# Optimizing a nanobody against a Tat pathway signal protein, one replacement at a time

The target is a Tat pathway signal protein from Hyphomicrobiales, and the sequence below may be only one domain of it. The binder is a nanobody, a single antibody domain that reaches its target mainly through three loops, CDR1 to CDR3. Every structure here is modelled, and every gain, loss or tie is a computational estimate, not a measurement.

Target sequence: MKTLFATTIAVFSILSQVASADDKAPVLSLELNKLAKSESGCLATFMVKNGFEAPLEKVAFEIVLFNGDGLVDRMMVLDFSPLSTGKTRVRQFDLAGADCNSISRVLINDAAACKGASVAATACLESLETNARPDVEFGS

Starting nanobody: QVQLVESGGGLVRTGGSLRLSCAASGSDFSGSFFKWYRQAPGLQREWIATIVDTGLTFYASSVEGRFTGSRENEETVYLYLNNLEPEDTAVYYCEVVVSYTAQSYWGQGTQVTVSS

In silico complex, binder last:
Amino acid sequence: MKTLFATTIAVFSILSQVASADDKAPVLSLELNKLAKSESGCLATFMVKNGFEAPLEKVAFEIVLFNGDGLVDRMMVLDFSPLSTGKTRVRQFDLAGADCNSISRVLINDAAACKGASVAATACLESLETNARPDVEFGS
Amino acid sequence: QVQLVESGGGLVRTGGSLRLSCAASGSDFSGSFFKWYRQAPGLQREWIATIVDTGLTFYASSVEGRFTGSRENEETVYLYLNNLEPEDTAVYYCEVVVSYTAQSYWGQGTQVTVSS
Repeated sequence: MKTLFATTIAVFSILSQVASADDKAPVLSLELNKLAKSESGCLATFMVKNGFEAPLEKVAFEIVLFNGDGLVDRMMVLDFSPLSTGKTRVRQFDLAGADCNSISRVLINDAAACKGASVAATACLESLETNARPDVEFGS
Repeated sequence: QVQLVESGGGLVRTGGSLRLSCAASGSDFSGSFFKWYRQAPGLQREWIATIVDTGLTFYASSVEGRFTGSRENEETVYLYLNNLEPEDTAVYYCEVVVSYTAQSYWGQGTQVTVSS
């Protein structure tokens, strides 16, 4: 007669969730995906991703093409506008008169435009990541 | 030789308008693009507009909505200056970037003076 008090110690397992956040700064990603001979010159295919948290209404770059001797061949402006928030898009430009096999480097020389809500005018260059699939140096 | 000639500057009152012209000669200007700059006394040269080969124009925030660029042909561009303010007083310069050489050429500038 009478009574064992079983003290049940409830062990609260505190699951520490480590926030597995990708601590990536907002970036504009630009890939030179392909260079292909065209009727008028060289068709350049780019993949562009708007990693900013706002749409880019205007985004354009001055680029310089270098020839096989590493000399400046020509300069032009490529317009990637507009880019929705978080969107990856393909943009193609016919580089008139350019020989695809002679392009050794594509230099991003300057931003001709960088405009979006809460996007600084300098951000398109400052937060730019570049890569190339063809054997061509590509970047700023 | 490449030459650039700016014209259309002058003295105007606040709220006035001007049209600046930039005429290039002496090269093949196919694919070339033009830039407008200005320099007020004692200040650094300021980029204000770029007019690409298609006629698409990009503006500095200081002039957007008041200034309009246009391209007549491969050799000639305009800059329409509207709602002018005394702070717009400067020498206005045109630059052409010749696509096939990647070389820049500059005009001598045209003076714009905006009076109160």

Numbering runs sequentially along each chain, so the nanobody positions are not Kabat or IMGT numbers.

The site on the target is mostly strand. Met75, Met76 and Val77 offer nonpolar surface, and so do Ala60, Ala112 and Ala113. Charged residues are mixed in: Lys58, Glu62, Asp73, Arg74, Asp79 and Lys115. Val72 sits in a loop at the edge. A binder here has to cover greasy patches and answer charges at the same time.

In each round, the replacement is made on the incumbent, the best design so far.

## Round 1: Phe33 to Asn

Phe33 is in the nanobody's CDR1. In the starting design its ring lies against the target's Glu62, Met75, Met76 and Val77. This replacement puts a small, polar amide there.

The Phe33 to Asn variant's predicted binding to the target falls far below the incumbent's, so the starting design stays. The model finds no reliable placement for the variant, so there are no new contacts to read. The likely reason is the loss of a large aromatic surface facing the methionines and valine.

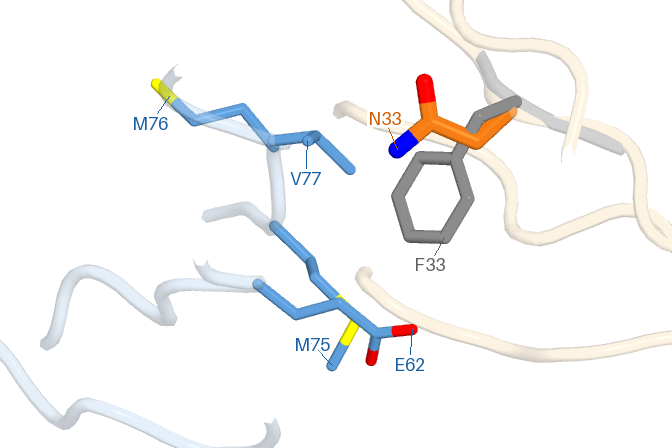
Phe33 to Asn laid onto the earlier design's pose, with the old side chain in gray, the new one in orange, and target residues Glu62, Met75, Met76 and Val77 in blue. The close-ups each come from a single predicted structure, whose polar contacts are dashed; some don't hold up in repeat predictions, and the text doesn't count them.

## Round 2: Thr101 to Ser

Thr101, in CDR3, sits at the rim and only grazes the target's Asp73. Serine keeps the hydroxyl and drops a methyl.

For predicted binding to the target, Thr101 to Ser is neutral, and the incumbent is kept. Ser101 makes similarly slight contact, now with Val72. With so little touching before or after, a small trim plausibly has little to change.

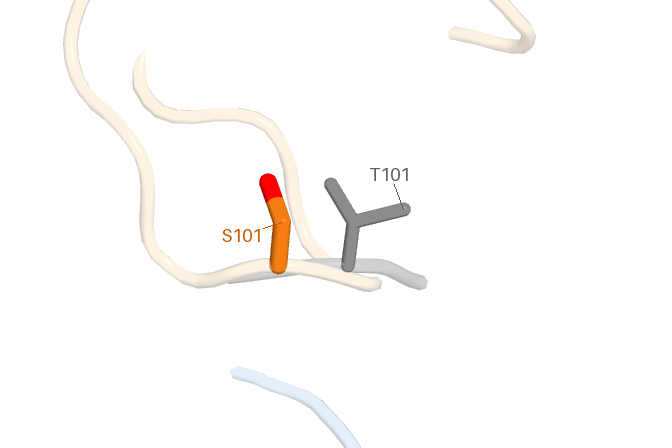
Thr101 to Ser in close-up, with no target residue near enough to be drawn.

## Round 3: Phe33 to Leu with Tyr100 to Glu

This round has two replacements. Phe33 still covers Glu62, Met75, Met76 and Val77, and leucine would keep it nonpolar but remove the ring. Tyr100, in CDR3, lightly touches the target's Asp73, Arg74 and Ala96, and glutamate would bring a negative charge.

Scoring the pair suggests much poorer binding to the target, and the incumbent stands. Neither new residue gets a trustworthy position in the model. The result belongs to the pair, and nothing here divides the blame. Losing the ring at 33 may contribute, as leucine is nonpolar but not aromatic.

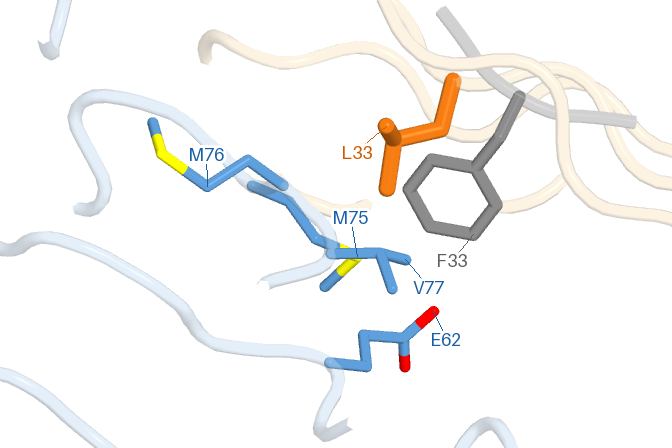
Phe33 to Leu in close-up, with target residues Glu62, Met75, Met76 and Val77.

## Round 4: Lys35 to Val with Thr57 to Gly

Lys35, in CDR1, forms a salt bridge with the target's Glu62; valine has no charge to offer. Thr57, in CDR2, brushes the target's Lys58, and glycine removes its side chain altogether.

The double variant's predicted binding to the target is far weaker than the incumbent's, which therefore remains. Again the model commits to no dependable pose. Leaving Glu62 without its positive partner is a plausible cause, but the glycine came along too, so the loss can't be pinned on either one.

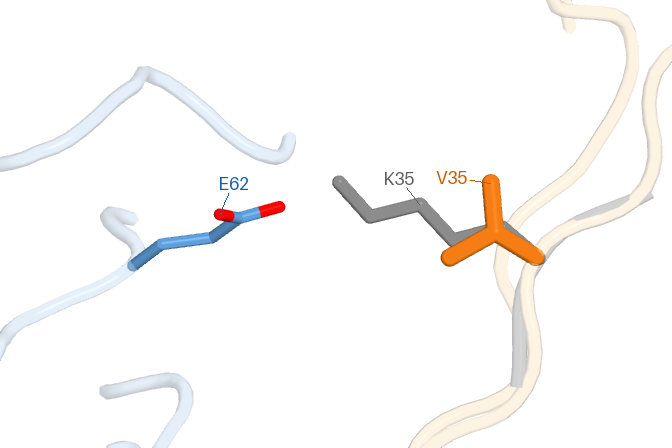
Lys35 to Val laid onto the earlier design's pose, with target residue Glu62.

## Round 5: Ser99 to Thr

Ser99, in CDR3, is tied to the target's Met75 by hydrogen bonds: its backbone bonds to the Met75 backbone, and its side chain bonds to that backbone as well. Threonine keeps the hydroxyl and adds a methyl.

For binding to the target, Ser99 to Thr is predicted to be detrimental, and the incumbent holds. Yet Thr99 keeps the same hydrogen bonds, so the contacts don't explain the drop. The extra methyl may be a poor fit in a tight spot.

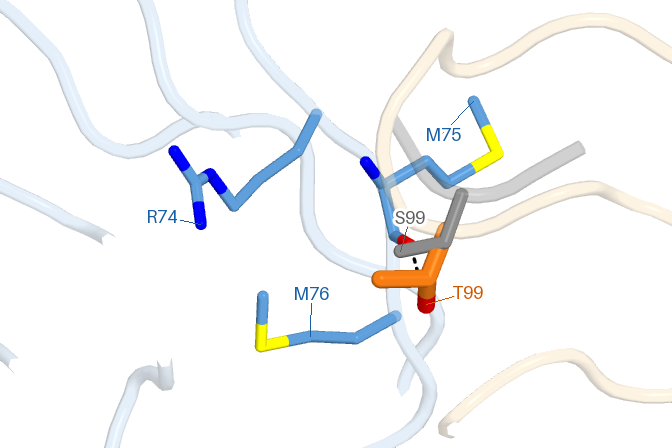
Ser99 to Thr in close-up, with target residues Arg74, Met75 and Met76.

## Round 6: Phe58 to Tyr

Phe58, in CDR2, rests on the target's Lys58, Ala60 and Ala113. Tyrosine keeps the ring and adds a hydroxyl.

Scoring Phe58 to Tyr suggests much better binding to the target, and this design becomes the incumbent. Tyr58 keeps the old contacts, extends to Asp79 and Ala112, and forms a hydrogen bond with Asp79. Elsewhere, the nanobody's Ala102 now packs against Met75. The likely gain is a polar group that answers Asp79 at no cost to the aromatic surface.

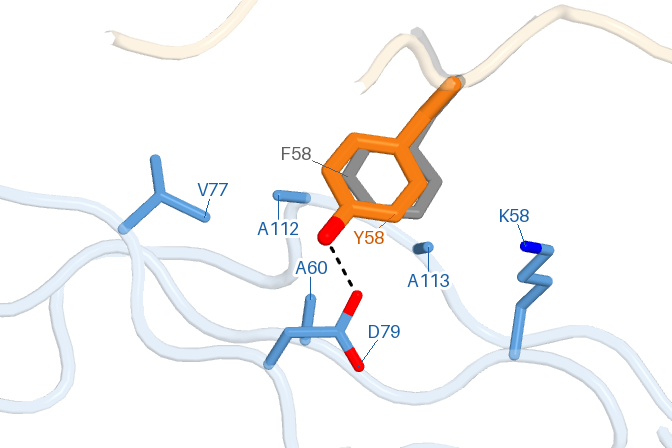
Phe58 to Tyr in close-up, with target residues Lys58, Ala60, Val77, Asp79, Ala112 and Ala113.

## Round 7: Val97 to Ile with Thr101 to Arg

Both replacements are in CDR3. Val97 packs against the target's Met75, and isoleucine is a slightly larger nonpolar residue. Thr101 grazes Val72 and Asp73, and arginine is long and positively charged.

The double variant's predicted binding to the target outperforms the incumbent's, so both replacements carry forward. Ile97 touches Met75 only lightly in this model, while the backbone of Arg101 hydrogen-bonds to the backbone of Asp73. Tyr58 loses its packing on Lys58. A positive charge near Asp73 may help, though this round can't separate the two changes.

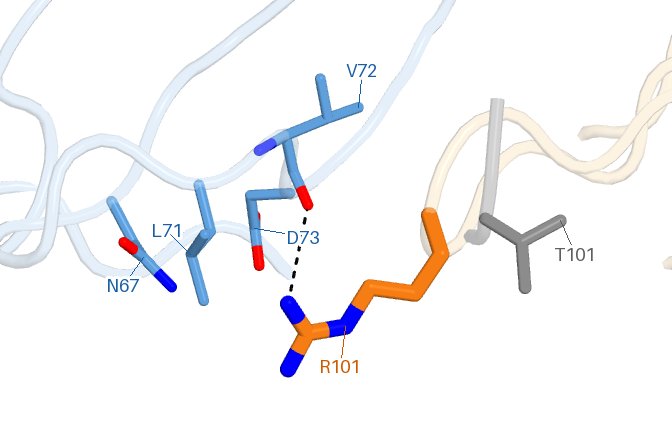
Thr101 to Arg in close-up, with target residues Asn67, Leu71, Val72 and Asp73.

## Round 8: Val52 to Thr

Val52, in CDR2, packs against the target's Val77. Threonine is about the same size but carries a hydroxyl.

For predicted binding to the target, Val52 to Thr is strongly detrimental, and the incumbent stays. Thr52 still packs on Val77, but the whole pose shifts: Tyr100 leaves Arg74, and Arg101 loses its backbone bond to Asp73. Putting a polar group against a nonpolar valine is the probable fault.

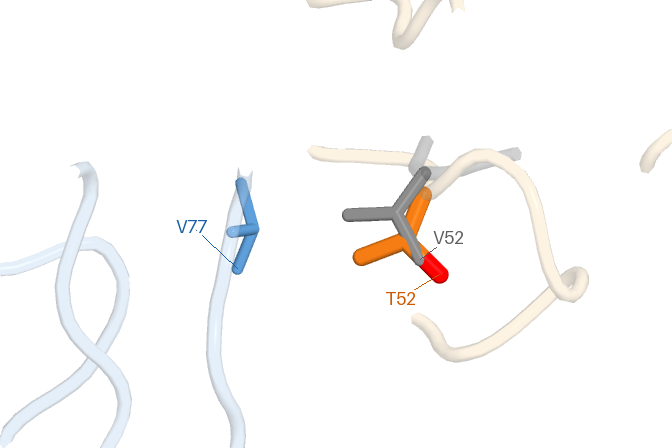
Val52 to Thr in close-up, with target residue Val77.

## Round 9: Arg101 to Thr

This replacement restores the original threonine at 101 while keeping Ile97. Arg101 currently holds the backbone hydrogen bond to Asp73.

Scoring Arg101 to Thr suggests poorer binding to the target, so arginine is retained. Thr101 loses that bond and merely skims Val72. This isolates position 101: with Ile97 in place, arginine is predicted to be better than threonine. Its positive charge near Asp73 is a reasonable explanation, alongside the lost bond.

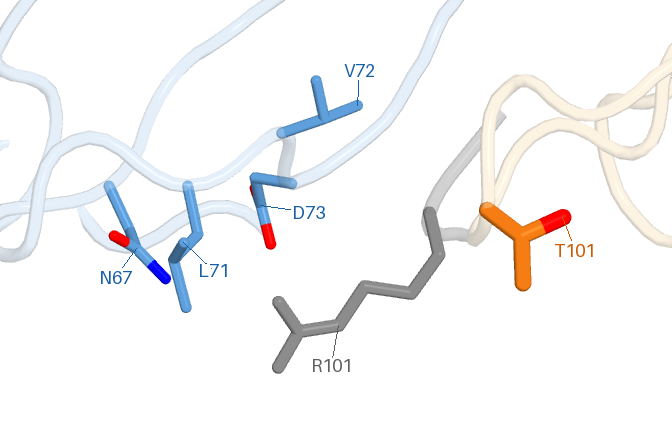
Arg101 to Thr in close-up, with target residues Asn67, Leu71, Val72 and Asp73.

## Round 10: Phe33 to Leu with Tyr58 to Trp

Phe33 covers the same Glu62, Met75, Met76 and Val77 patch as before. Tyr58 packs on Ala60, Asp79, Ala112 and Ala113 and hydrogen-bonds to Asp79. Tryptophan is aromatic but bulkier and has no hydroxyl.

The double variant's binding to the target is predicted to be far worse than the incumbent's, which is unchanged. The model can't place either new side chain with confidence. Tryptophan's bulk could be a problem among the small alanines, but the leucine is an equally open suspect.

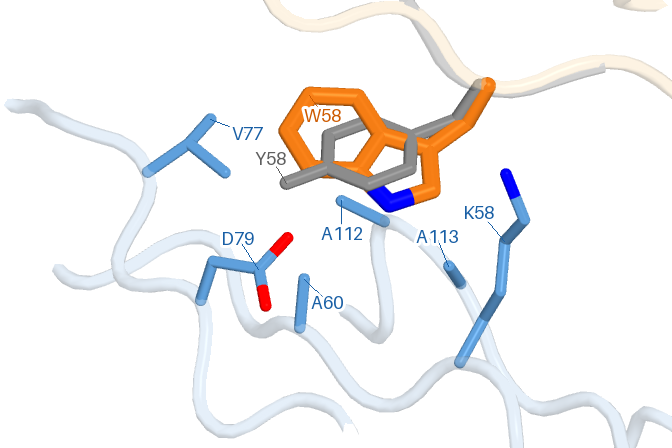
Tyr58 to Trp laid onto the earlier design's pose, with target residues Lys58, Ala60, Val77, Asp79, Ala112 and Ala113.

## Round 11: Tyr58 to Trp with Ser99 to Leu

Tryptophan at 58 returns with a different partner. Ser99 still makes its backbone and side-chain hydrogen bonds to Met75, and leucine has no hydroxyl to continue the latter.

For predicted binding to the target, this pair is severely detrimental, and the incumbent survives. No credible pose emerges for either residue. Leucine's missing polar group may matter, but the contributions remain tangled.

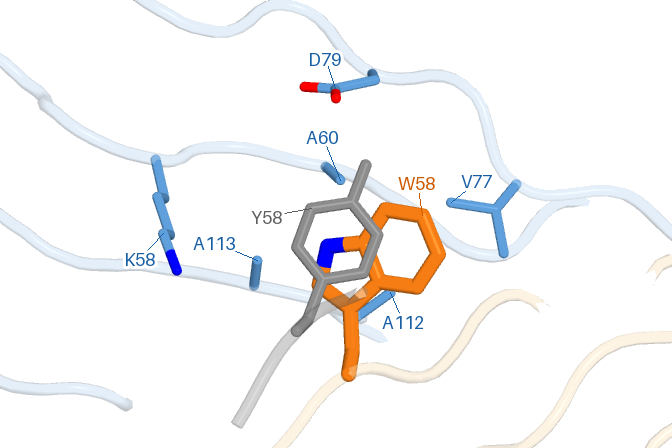
Tyr58 to Trp in close-up, with target residues Lys58, Ala60, Val77, Asp79, Ala112 and Ala113.

## Round 12: Tyr100 to Leu

Tyr100 packs against the target's Arg74. Leucine is smaller and lacks both ring and hydroxyl.

Scoring Tyr100 to Leu suggests essentially unchanged binding to the target, and the incumbent keeps its tyrosine. Leu100 has only light contact with Asp73 and Arg74. The tyrosine's packing there apparently contributes little that leucine can't replace.

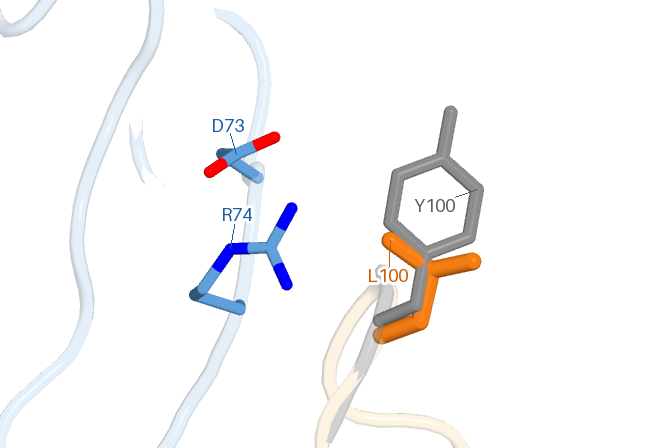
Tyr100 to Leu in close-up, with target residues Asp73 and Arg74.

## Round 13: Val52 to Ile

Position 52 comes up again, with valine packed on the target's Val77. Isoleucine adds one carbon and stays nonpolar.

The Val52 to Ile variant's predicted binding to the target outperforms the incumbent's, and it takes over. Ile52 packs on Val77 as before, and Tyr58 regains its contact with Lys58. A little more nonpolar surface facing Val77 is the likely benefit.

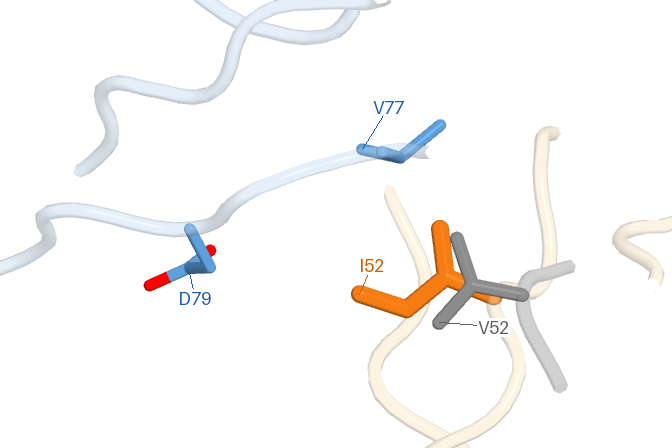
Val52 to Ile in close-up, with target residues Val77 and Asp79.

## Round 14: Ala102 to Ser

Ala102, in CDR3, packs against the target's Met75. Serine is nearly as small but adds a hydroxyl.

For binding to the target, Ala102 to Ser is predicted to be highly detrimental, and the incumbent stays. Ser102 still packs on Met75, so the listed contacts don't account for so large a fall. A polar group against a greasy methionine is one possible cause.

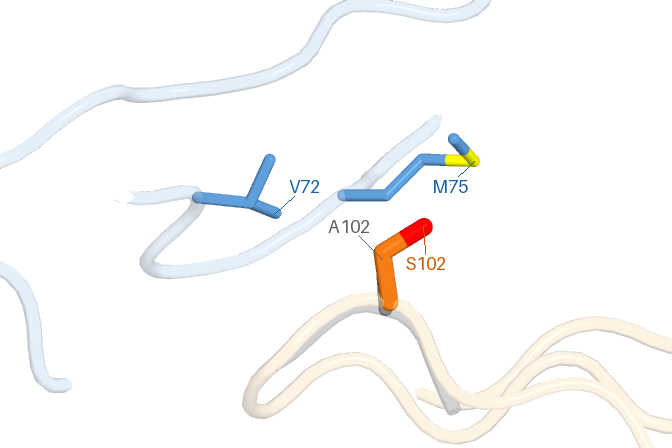
Ala102 to Ser in close-up, with target residues Val72 and Met75.

## Round 15: Tyr58 to Glu

Tyr58 now packs on Lys58, Ala60, Ala112 and Ala113, with its hydrogen bond to Asp79. Glutamate swaps the ring for a negative charge.

Scoring Tyr58 to Glu suggests much poorer binding to the target, so the incumbent is kept. Glu58 gains a salt bridge with the target's Lys58 but keeps only Ala113 from the alanine patch. Thr54 now hydrogen-bonds to Asp79, while Phe33 loses Met75 and Arg101 loses its bond to Asp73. The new salt bridge probably doesn't repay the lost aromatic surface.

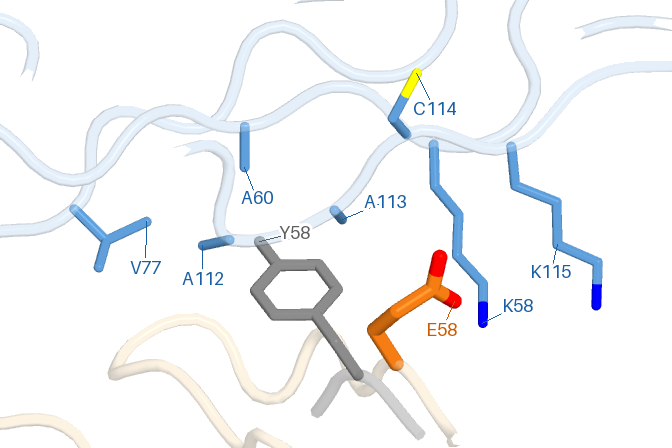
Tyr58 to Glu in close-up, with target residues Lys58, Ala60, Val77, Ala112, Ala113, Cys114 and Lys115.

## Round 16: Ser99 to Ala

Ser99 still bonds to Met75 through both backbone and side chain. Alanine removes only the hydroxyl.

The Ser99 to Ala variant's predicted binding to the target is far below the incumbent's, which stays in place. Ala99 keeps the backbone-to-backbone bond but loses the side-chain one, and Tyr58 drops its packing on Lys58 and Ala112. The missing hydroxyl is the likely root.

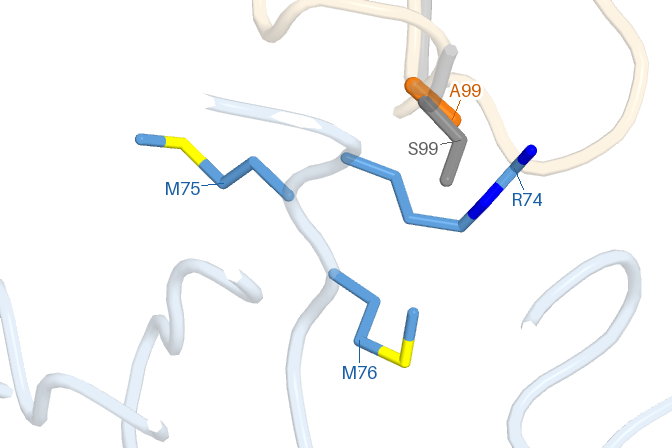
Ser99 to Ala in close-up, with target residues Arg74, Met75 and Met76.

## The best design

The overall best is the round 13 design, which carries Val52 to Ile, Phe58 to Tyr, Val97 to Ile and Thr101 to Arg. It is predicted to bind far better than the start, and its modelled interface is confident.

Final nanobody: QVQLVESGGGLVRTGGSLRLSCAASGSDFSGSFFKWYRQAPGLQREWIATIIDTGLTYYASSVEGRFTGSRENEETVYLYLNNLEPEDTAVYYCEVIVSYRAQSYWGQGTQVTVSS

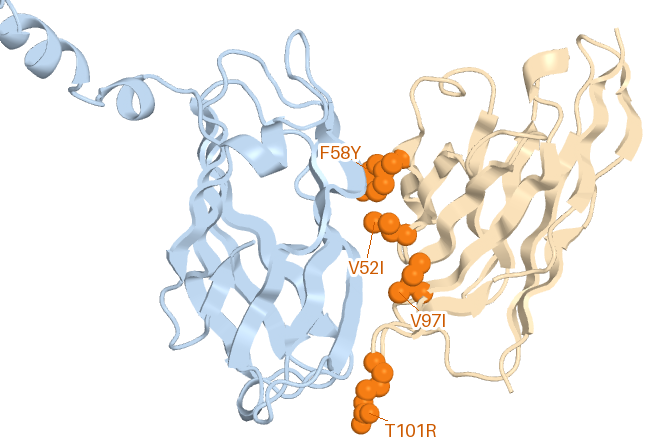
The whole final complex, with the target in pale blue, the nanobody in pale orange, and the side chains that differ from the start as orange spheres.

## What this target wants from a binder

The predictions favor an aromatic residue at nanobody position 33, over Met75, Met76 and Val77. Asparagine fails there alone; leucine fails too, but only in pairs. At 58 they favor tyrosine, which combines ring packing on the alanine patch with a hydrogen bond to Asp79. Phenylalanine is weaker, glutamate much weaker, and tryptophan is doubtful, having been tried only in company.

Position 52 wants a nonpolar, branched side chain against Val77: isoleucine over valine, with threonine to be avoided. Position 99 wants serine, since alanine loses a hydrogen bond to Met75 and even threonine costs something. Position 102 favors alanine over serine, though the contacts don't show why.

At 101, arginine beats threonine near Asp73 once Ile97 is present; the value of Ile97 itself is untested alone. Position 100 is forgiving, at least of leucine. Keeping Lys35 opposite Glu62 looks prudent, though its only test was a double replacement. Glu64, which pairs with the target's Lys115, was never varied, so its worth remains open.